# Shaping an antibody interface with aspartate 1-decarboxylase

The target, aspartate 1-decarboxylase: MRRWLLKSKLHRARVTGTEKDYEGSISIDAALLSEADIAVGEQVQVVNVTNGERFETYTIEGESRQMELNGAAARLAETGDVIIVISYGLYVKDEQPEPTVLLLDEENRISERE

The starting antibody Fv: VH: QVQLVQSGAEVKKPGASVKVSCKASGYPFRFYPMHWVRQAPGQGLEWMGYIYPLISKEKYNEKFRGKATMTSDTSASTAYMELSSLRSDDTAVYYCARYAYGSHFFGYWGQGTTVTVSS VL: DIVMTQSPSTLSASVGDRVTITCKASQDVYKKLAWYQQKPGKAPKLLISDASSLQSGVPSRFSGSGSGTEFTLTISSLQPDDFATYFCQQADKIPYTFGQGTKLEIK

Here is the predicted structure of the unmutated complex.
């Protein structure tokens, strides 16, 4: 038996930009991806705390503190919105993963590790 | 292993253009930005910008906007940088570079391409 | 643009010496600072990322410290292979900017 469990979360990130003309993705600070154990190209769920939208996309390597929504996802957020980026893993019955949860400050720097 | 191999040295006259290539191997080329950095003779390093093949995004240092044009050919795993309207002060070594994994710092560099502009 | 200022511009030292190179940023760059080594005719080599993280394969005699606006690179016991030019670079804000370089010469 396999089940989807929380693997990683970037909690309360600030959207730094939107670009509707780029291919659909989310550009995330390369160091944040590494700290959160999220691979470049990994599927993530994005929850927009500011407006209530929820959608899926994939991650791409971003500049320092970047949190940019590209393509169709750009229509679901505005610069300054608060979002949660969530990654799930597929685990077998006896696996008990400890998720990596990073709380971000207003500049998308890690303020707490849970 | 990541390798970046650049095209050979170029000698040009003022007003001409030059296109430098950077062929990448050892990683999924389209998923990572390719940066360009120049070093004029006896000078430090200047970041010129990047191209991100996957999303067709280019970012330029404002100093080089209009001078440099960055493109890529994903099927060839090759990035290009074209310099237009060359002047003698465009004489430099031009590097392609890529971030080390999980950072914003250049862990992988091409060997450099010397562009010499002389009358 | 964030201006990165290195000191000294040139440093003469002997094998076995402890040397320190300083880099100042014109504004807060947090820990987004790297140190590179460059030898004549070669591309720069990344030594230290994020102010203090030593890159794989770099000798432990190299160390980095600092945050905010002031950073140092230290070589604890200078070896013949260490005579080169050293650059700091910030990556907190585009455009990324480099220090003017410090040339480390044999005394």
């Amino acid at each position: 038996m396999r089940r989807w469990l929380l693997k990683s979360k970037l909690h309360r990130a600030r959207v730094t930009g939107t670009e509707k003309d780029y291919e659909g993705s989310i550009s995330i600070d390369a160091a944040l991806l590494s700290e959160a154990d999220i691979a470049v190209g990994e599927q993530v769920q994005v929850v927009n705390v500011t407006n209530g939208e929820r959608f899926e996309t994939y991650t791409i390597e971003g500049e320092s503190r970047q949190m940019e929504l590209n393509g169709a996802a750009a229509r679901l957020a505005e610069t300054g919105d608060v979002i949660i980026v969530i990654s799930y893993g597929l685990y077998v019955k006896d696996e008990q993963p400890e998720p990596t949860v990073l709380l971000l400050d207003e500049e998308n720097r890690i303020s707490e590790r849970e | 292993q990541v390798q970046l191999v650049q095209s050979g040295a170029e000698v040009k006259k003022p007003g001409a253009s030059v296109k430098v290539s950077c062929k990448a191997s050892g990683y999924p080329f389209r998923f990572y930005p390719m940066h360009w950095v120049r070093q004029a003779p006896g000078q430090g390093l200047e970041w010129m910008g990047y191209i991100y093949p996957l999303i067709s995004k280019e970012k330029y240092n404002e100093k080089f906007r209009g001078k440099a044009t960055m493109t890529s050919d994903t099927s060839a795993s090759t990035a290009y940088m074209e310099l237009s309207s060359l002047r003698s002060d465009d004489t430099a070594v031009y590097y392609c570079a890529r971030y080390a994994y999980g950072s914003h710092f250049f862990g992988y560099w091409g060997q450099g391409t010397t562009v010499t502009v002389s009358s | 643009d964030i201006v990165m200022t290195q000191s000294p511009s040139t440093l003469s030292a002997s094998v076995g010496d402890r040397v320190t190179i300083t880099c100042k940023a014109s504004q807060d760059v947090y820990k987004k600072l790297a140190w590179y080594q460059q030898k004549p005719g070669k591309a720069p080599k990344l030594l230290i990322s994020d102010a203090s993280s030593l890159q794989s394969g770099v000798p432990s005699r190299f160390s980095g410290s600092g945050s905010g606006t002031e950073f140092t690179l230290t070589i604890s016991s200078l070896q013949p292979d260490d005579f080169a030019t050293y650059f700091c670079q910030q990556a907190d804000k585009i455009p990324y900017t480099f220090g003017q370089g410090t040339k480390l010469e044999i005394k």

The site centres on target Ile60, Glu61 and Gly62 in a strand and the following loop, Glu63 to Gln66. Around them lie nonpolar surfaces (Tyr22, Val40, Tyr58), acidic side chains (Glu19, Asp29, Glu68) and a helix containing Ala30. The heavy chain covers most of this area, while the light chain meets the loop and a basic patch formed by target Arg65 and Arg109.

Residues are numbered sequentially along each chain, without an antibody numbering scheme. Every structure and outcome here is a computed prediction, not a laboratory measurement. Each candidate is built on and compared with the running best, initially the starting design.

## Light-chain V29I

What does an extra carbon in CDR-L1 do? With V29I, the modelled interface holds steady. Neither valine nor isoleucine makes a lasting contact with the target here, and the starting design remains the running best.

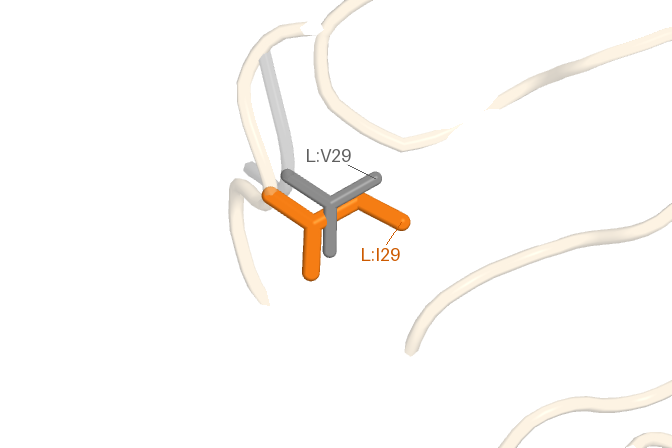
Light-chain V29I is shown with the old side chain gray and the new one orange; target residues, blue in close-ups, are too distant to appear here. Each close-up shows one of several predicted models, with close polar atoms joined by dashes; the text follows the consensus of the predictions, so the two can differ.

## Heavy-chain H104N

How does a small amide compare with a histidine ring in CDR-H3? H104N improves the modelled interface. Heavy-chain His104 lies against target Asp29, Ala30, Glu63 and Ser64 and hydrogen-bonds to the backbone of Ala30, Gly62 and Ser64. Asparagine keeps the Ser64 packing and hydrogen-bonds to Asp29.

Elsewhere, heavy-chain Lys59 gains a salt bridge with target Glu63, heavy-chain Tyr99 reaches target Ala30, and light-chain Tyr30 bonds to the backbone of target Ile110, although CDR-H2 loses some packing. The smaller residue may let the surrounding loops settle more favorably. H104N is carried forward.

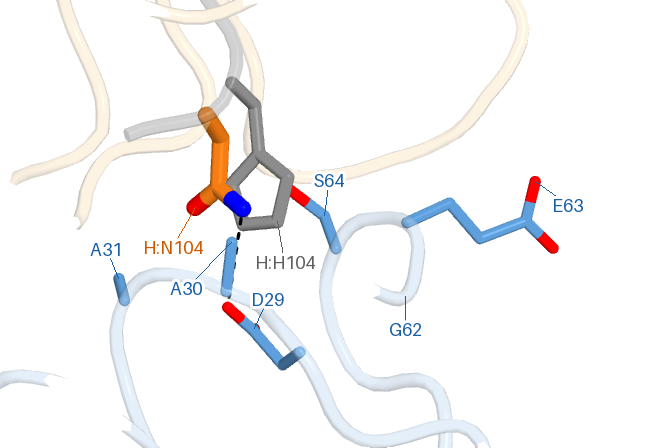
Heavy-chain H104N is shown with target Asp29, Ala30, Gly62, Glu63 and Ser64.

## Heavy-chain P33L + light-chain K93D

What happens when a CDR-H1 proline becomes leucine and a CDR-L3 charge is reversed? The modelled interface improves with P33L+K93D. Heavy-chain Pro33 only rests against target Glu61, whereas leucine also touches Gly62 and makes a backbone hydrogen bond to Glu61. Unlike proline, it has a backbone NH to donate. Light-chain Lys93 has no stable partner, but aspartate forms a salt bridge with target Arg65.

Heavy-chain Phe31 also gains a hydrogen bond to the backbone of target Glu61, while heavy-chain Tyr52 loses its own. Either mutation could account for the gain, and both enter the running best.

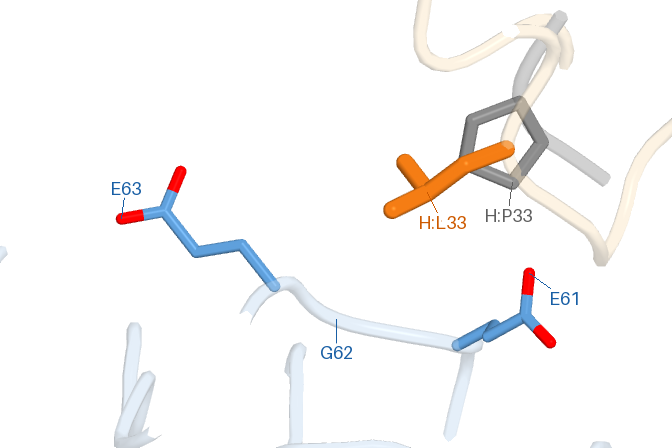
Heavy-chain P33L is shown with target Glu61, Gly62 and Glu63.

## Heavy-chain Y52F

Does the hydroxyl of this CDR-H2 tyrosine matter? Y52F leaves the modelled interface about level. Heavy-chain Tyr52 touches target Ser27 and hydrogen-bonds to Gln66, while phenylalanine leans on Glu61 instead. The hydrogen bond appears dispensable, and the running best stands.

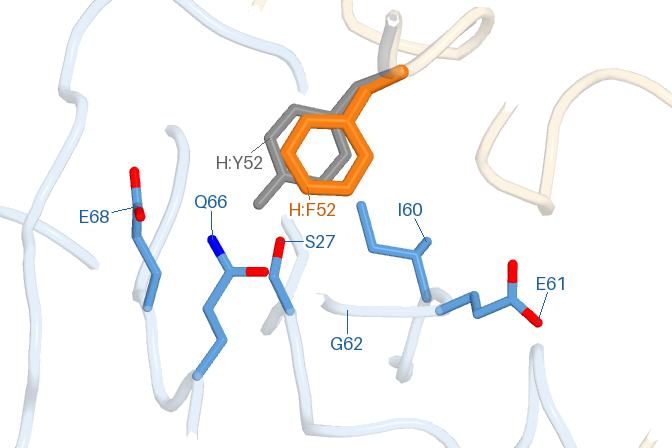
Heavy-chain Y52F is shown with target Ser27, Ile60, Glu61 and Gln66.

## Heavy-chain F31M+L33N

How do methionine and asparagine fare in CDR-H1? The modelled interface is no better or worse with F31M+L33N. Heavy-chain Met31 stays against target Val40 but lacks phenylalanine's Tyr58 contact and backbone bond to Glu61. Heavy-chain Asn33 retains its own backbone bond to target Glu61 and trades leucine's packing for a hydrogen bond to that residue's backbone. Gains and losses may cancel, and neither mutation is kept.

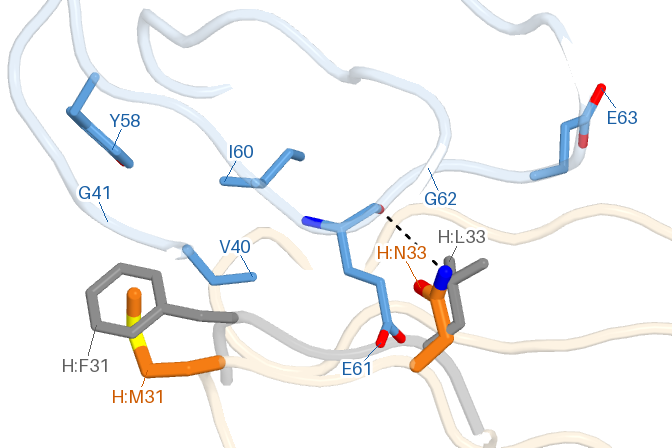
Heavy-chain F31M+L33N is shown with target Val40, Tyr58, Glu61 and Gly62.

## Heavy-chain Y52W+G102I

What does added bulk in CDR-H2 and CDR-H3 do? With Y52W+G102I, the modelled interface deteriorates. Heavy-chain Trp52 touches tyrosine's partners, target Ser27 and Gln66, plus Ile60 and Glu68, and bonds to the Glu61 backbone. Heavy-chain Gly102 grazes the target helix at Ala30, Ala31 and Ser34, while isoleucine brushes only Ser34.

The wider contacts do not explain the decline. The large ring may fit awkwardly, or CDR-H3 may need glycine's flexibility, but this pair cannot separate those possibilities. Both mutations are dropped.

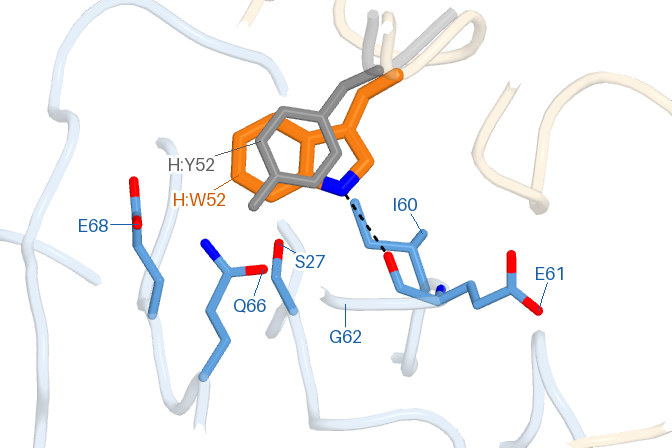
Heavy-chain Y52W is shown with target Ser27, Ile60, Glu61, Gln66 and Glu68.

## Light-chain D93S+I94L

What follows from removing a CDR-L3 charge and reshaping its neighbour? D93S+I94L makes little difference to the modelled interface. Light-chain Ser93 replaces the salt bridge to target Arg65 with a hydrogen bond, and light-chain Leu94 sits against target Glu63 as isoleucine does. A neutral polar partner for the arginine may be enough. The running best is unchanged.

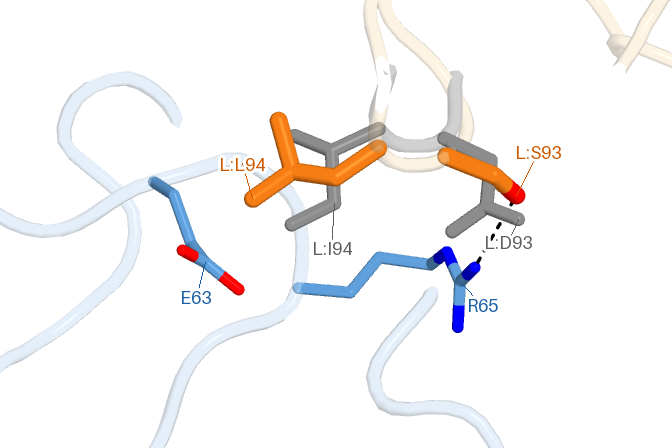
Light-chain D93S+I94L is shown with target Glu63 and Arg65.

## Heavy-chain Y52Q

How does a flexible amide compare with the aromatic ring here? The modelled interface improves with Y52Q. Glutamine gives up tyrosine's contacts with target Ser27 and Gln66 and settles against Ile60. Nearby, heavy-chain Ile55 gains packing with target Ile60 and Asn70, while heavy-chain Phe31 loses touch with target Val40.

Since phenylalanine is neutral and tryptophan belongs to a poorer candidate, a reasonable inference is that a slimmer side chain lets CDR-H2 fit the target strands better. Y52Q joins the running best.

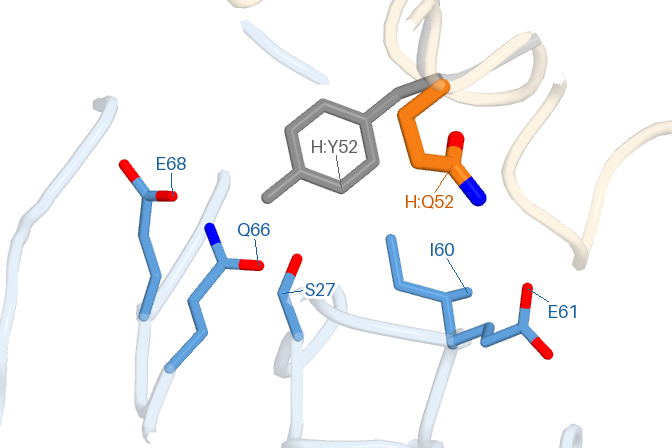
Heavy-chain Y52Q is shown with target Ser27, Ile60, Glu61 and Gln66.

## Heavy-chain N104S

What if this CDR-H3 residue shrinks further? With N104S, the modelled interface stays on a par with the running best, which keeps asparagine. Serine loses the hydrogen bond to target Asp29 and only skims Ser64. This suggests that the earlier gain owes more to removing histidine than to bonding with Asp29.

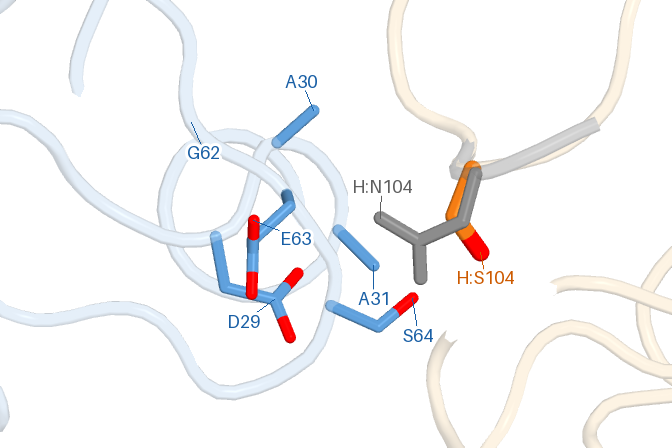
Heavy-chain N104S is shown with target Asp29, Ala30 and Ser64.

## Light-chain D93E

Does the length of this CDR-L3 acid matter? The modelled interface holds steady with D93E. Glutamate forms a salt bridge with target Arg65 just as aspartate does, perhaps because the flexible arginine accommodates either reach. Aspartate stays.

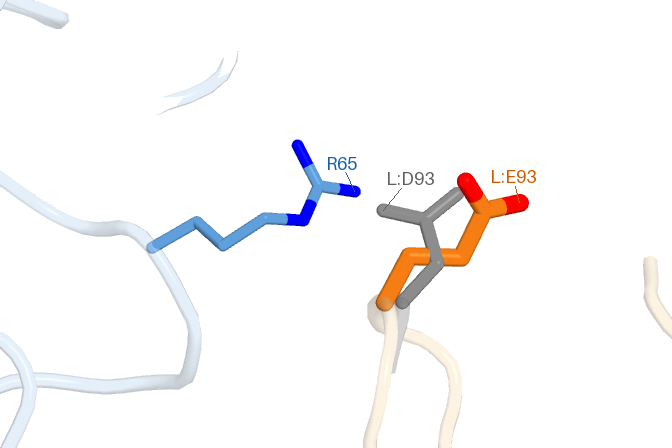
Light-chain D93E is shown with target Arg65.

## Light-chain A91G

What does removing a methyl group from CDR-L3 do? A91G has no clear effect on the modelled interface. Both residues hydrogen-bond to target Ser64 through their own backbone, so the contact survives without a side chain. The running best retains alanine.

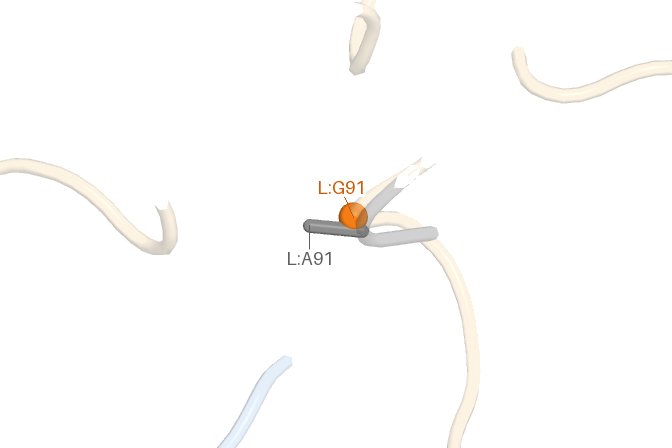
Light-chain A91G is shown with no target residue near enough to draw.

## Heavy-chain L54Y

How does an aromatic ring compare with leucine in CDR-H2? The modelled interface comes out about even with L54Y. Tyrosine preserves the packing with target Glu23 and Ile60 but exchanges Tyr58 for Ser25. Heavy-chain Phe31 shifts from target Tyr58 to Val40, and heavy-chain Gln52 gains a bond to the target Glu61 backbone. The rearrangement brings no net benefit, and leucine stays.

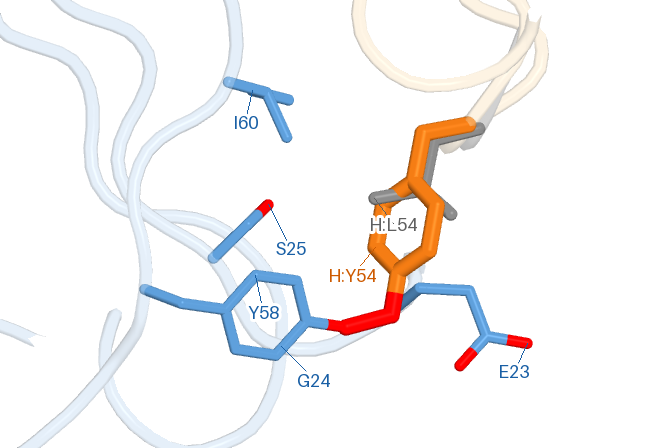
Heavy-chain L54Y is shown with target Glu23, Ser25, Tyr58 and Ile60.

## Heavy-chain Y101T

What happens when this CDR-H3 tyrosine becomes threonine? Y101T leaves the modelled interface essentially unchanged. Neither residue engages the target consistently, which probably explains why the size difference matters so little. The mutation is not kept.

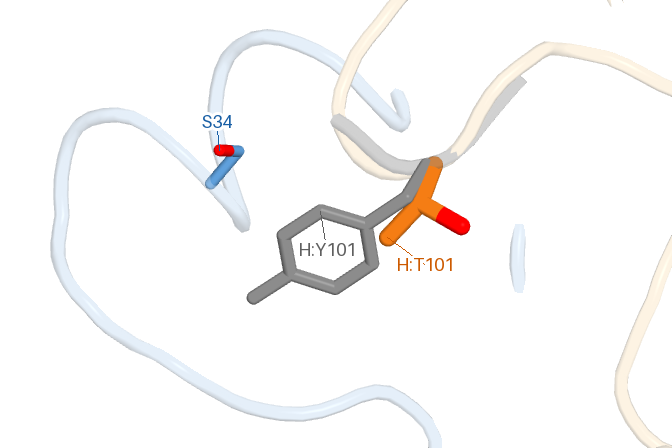
Heavy-chain Y101T is shown with target Ser34.

## Heavy-chain I55M

Does branching matter at this CDR-H2 position? With I55M, the modelled interface neither improves nor deteriorates. Unbranched methionine covers the same target residues as isoleucine: Tyr22, Ile60 and Asn70. The patch seems to accept either nonpolar shape, and isoleucine remains.

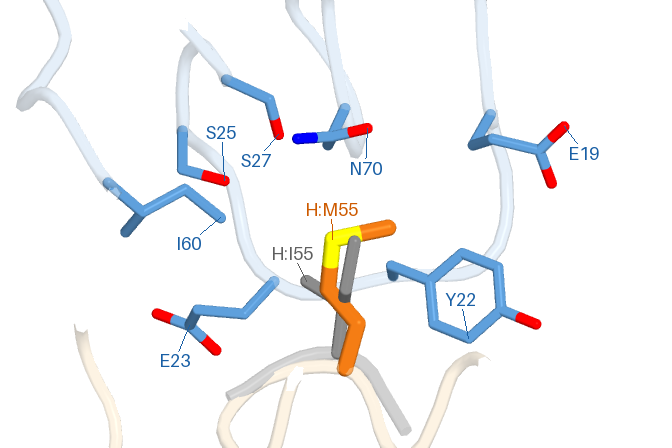
Heavy-chain I55M is shown with target Tyr22, Ile60 and Asn70.

## Light-chain D92E

How does a longer acid fare at the basic patch? The modelled interface stays level with D92E. Both acids form salt bridges with target Arg65 and Arg109 and use their backbone to bond to Ser64 and Arg65. Charge is conserved, so this candidate does not test whether it is required. The running best keeps aspartate.

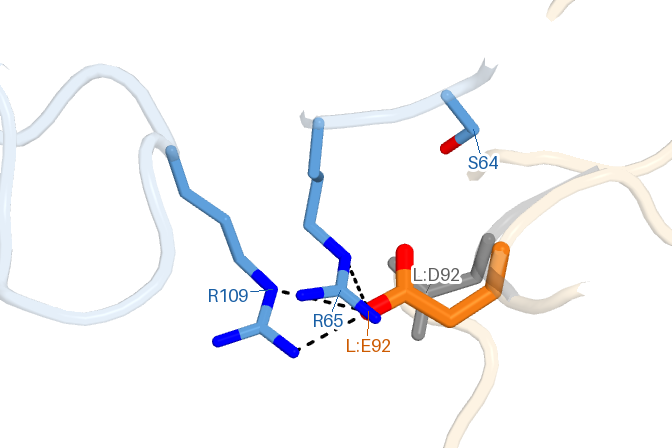
Light-chain D92E is shown with target Ser64, Arg65 and Arg109.

## Heavy-chain Y99F

What does losing this CDR-H3 hydroxyl do? Y99F leaves the modelled interface much as it is. Either ring rests against target Ala30 and Glu61, suggesting that the hydroxyl adds little. Tyrosine is retained.

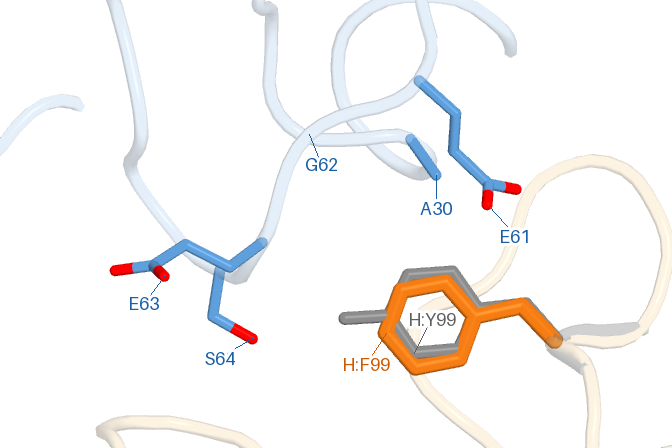
Heavy-chain Y99F is shown with target Ala30, Glu61 and Ser64.

## Heavy-chain Y50A+N104I

What happens when both of these hydrogen-bonding residues become aliphatic? The modelled interface holds its ground with Y50A+N104I. Heavy-chain Ala50 loses tyrosine's packing and hydrogen bond with target Glu63. Heavy-chain Ile104 gives up the bond to target Asp29 but lies against Ala30, Ala31 and Ser64.

Heavy-chain Leu33 now reaches target Glu63, while light-chain Lys32 comes close to the like charges of target Arg65 and Arg109. New packing may offset the losses, though the individual effects are unresolved. Neither mutation is carried forward.

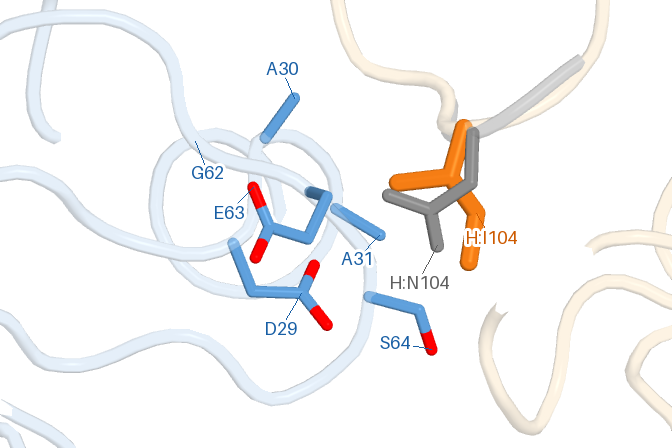
Heavy-chain N104I is shown with target Asp29, Ala30, Ala31 and Ser64.

## Heavy-chain I55D

How does an acid compare with isoleucine in CDR-H2? With I55D, the modelled interface is about as good as before. Aspartate still touches target Tyr22 and bonds to the Glu23 backbone, but loses Ile60 and Asn70. Heavy-chain Lys57 also loses its salt bridge with target Glu19. The contacts do not readily explain why this costs so little. The running best keeps isoleucine.

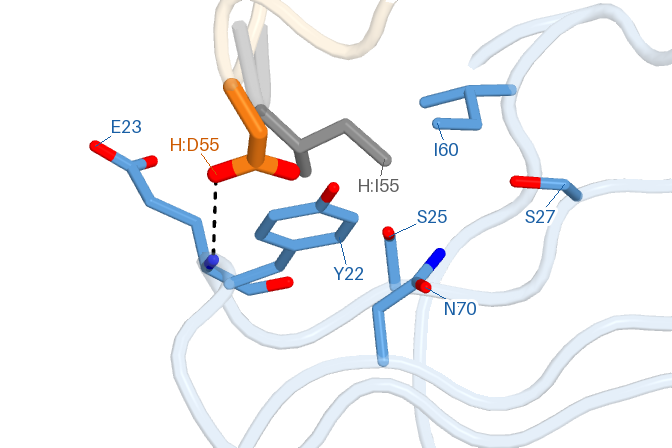
Heavy-chain I55D is shown with target Tyr22, Glu23, Ile60 and Asn70.

## Heavy-chain P33L+Y52Q+H104N with light-chain K93D

The best design overall: VH: QVQLVQSGAEVKKPGASVKVSCKASGYPFRFYLMHWVRQAPGQGLEWMGYIQPLISKEKYNEKFRGKATMTSDTSASTAYMELSSLRSDDTAVYYCARYAYGSNFFGYWGQGTTVTVSS VL: DIVMTQSPSTLSASVGDRVTITCKASQDVYKKLAWYQQKPGKAPKLLISDASSLQSGVPSRFSGSGSGTEFTLTISSLQPDDFATYFCQQADDIPYTFGQGTKLEIK

With these mutations together, the modelled interface improves greatly over the start and is predicted with confidence.

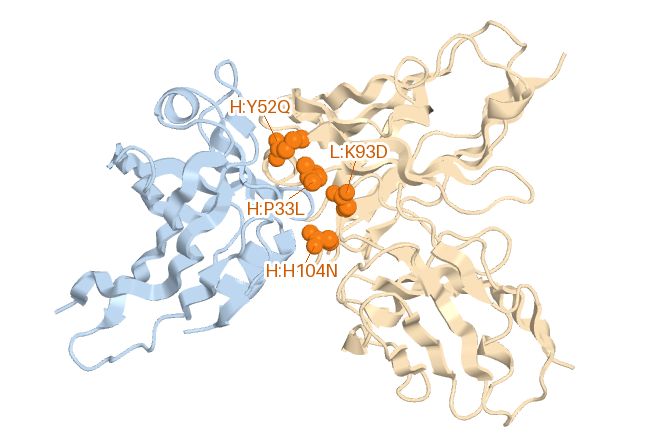
The whole final complex is shown with the target pale blue, the binder pale orange and side chains that differ from the start as orange spheres.

## What this target wants from a binder

At the centre, the predictions favor backbone hydrogen bonds from heavy-chain positions 31 and 33 to target Glu61, flanked by the rings of heavy-chain Tyr32 and Tyr99. Leucine or asparagine at 33 supplies a backbone donor that proline lacks. Heavy-chain Tyr50 and Lys59 meet target Glu63, although the tyrosine can go when N104I accompanies its removal.

Around target Ile60, they favor slim, flexible glutamine at heavy-chain 52. Heavy-chain 54 and 55 provide packing but tolerate substitution, and heavy-chain Lys57 complements target Glu19 and Glu68. At heavy-chain 104, small asparagine or serine suits the space near target Ser64.

At the basic patch, the favored design places acids at light-chain 92 and 93, where either length serves and serine at 93 is tolerated alongside I94L. The CDR-L3 backbone holds target Ser64 and Arg65.

The predictions argue against histidine at heavy-chain 104, aromatic rings at heavy-chain 52, especially in Y52W+G102I, and keeping heavy-chain Pro33 together with light-chain Lys93. Adding contacts alone is no guarantee of a better modelled interface.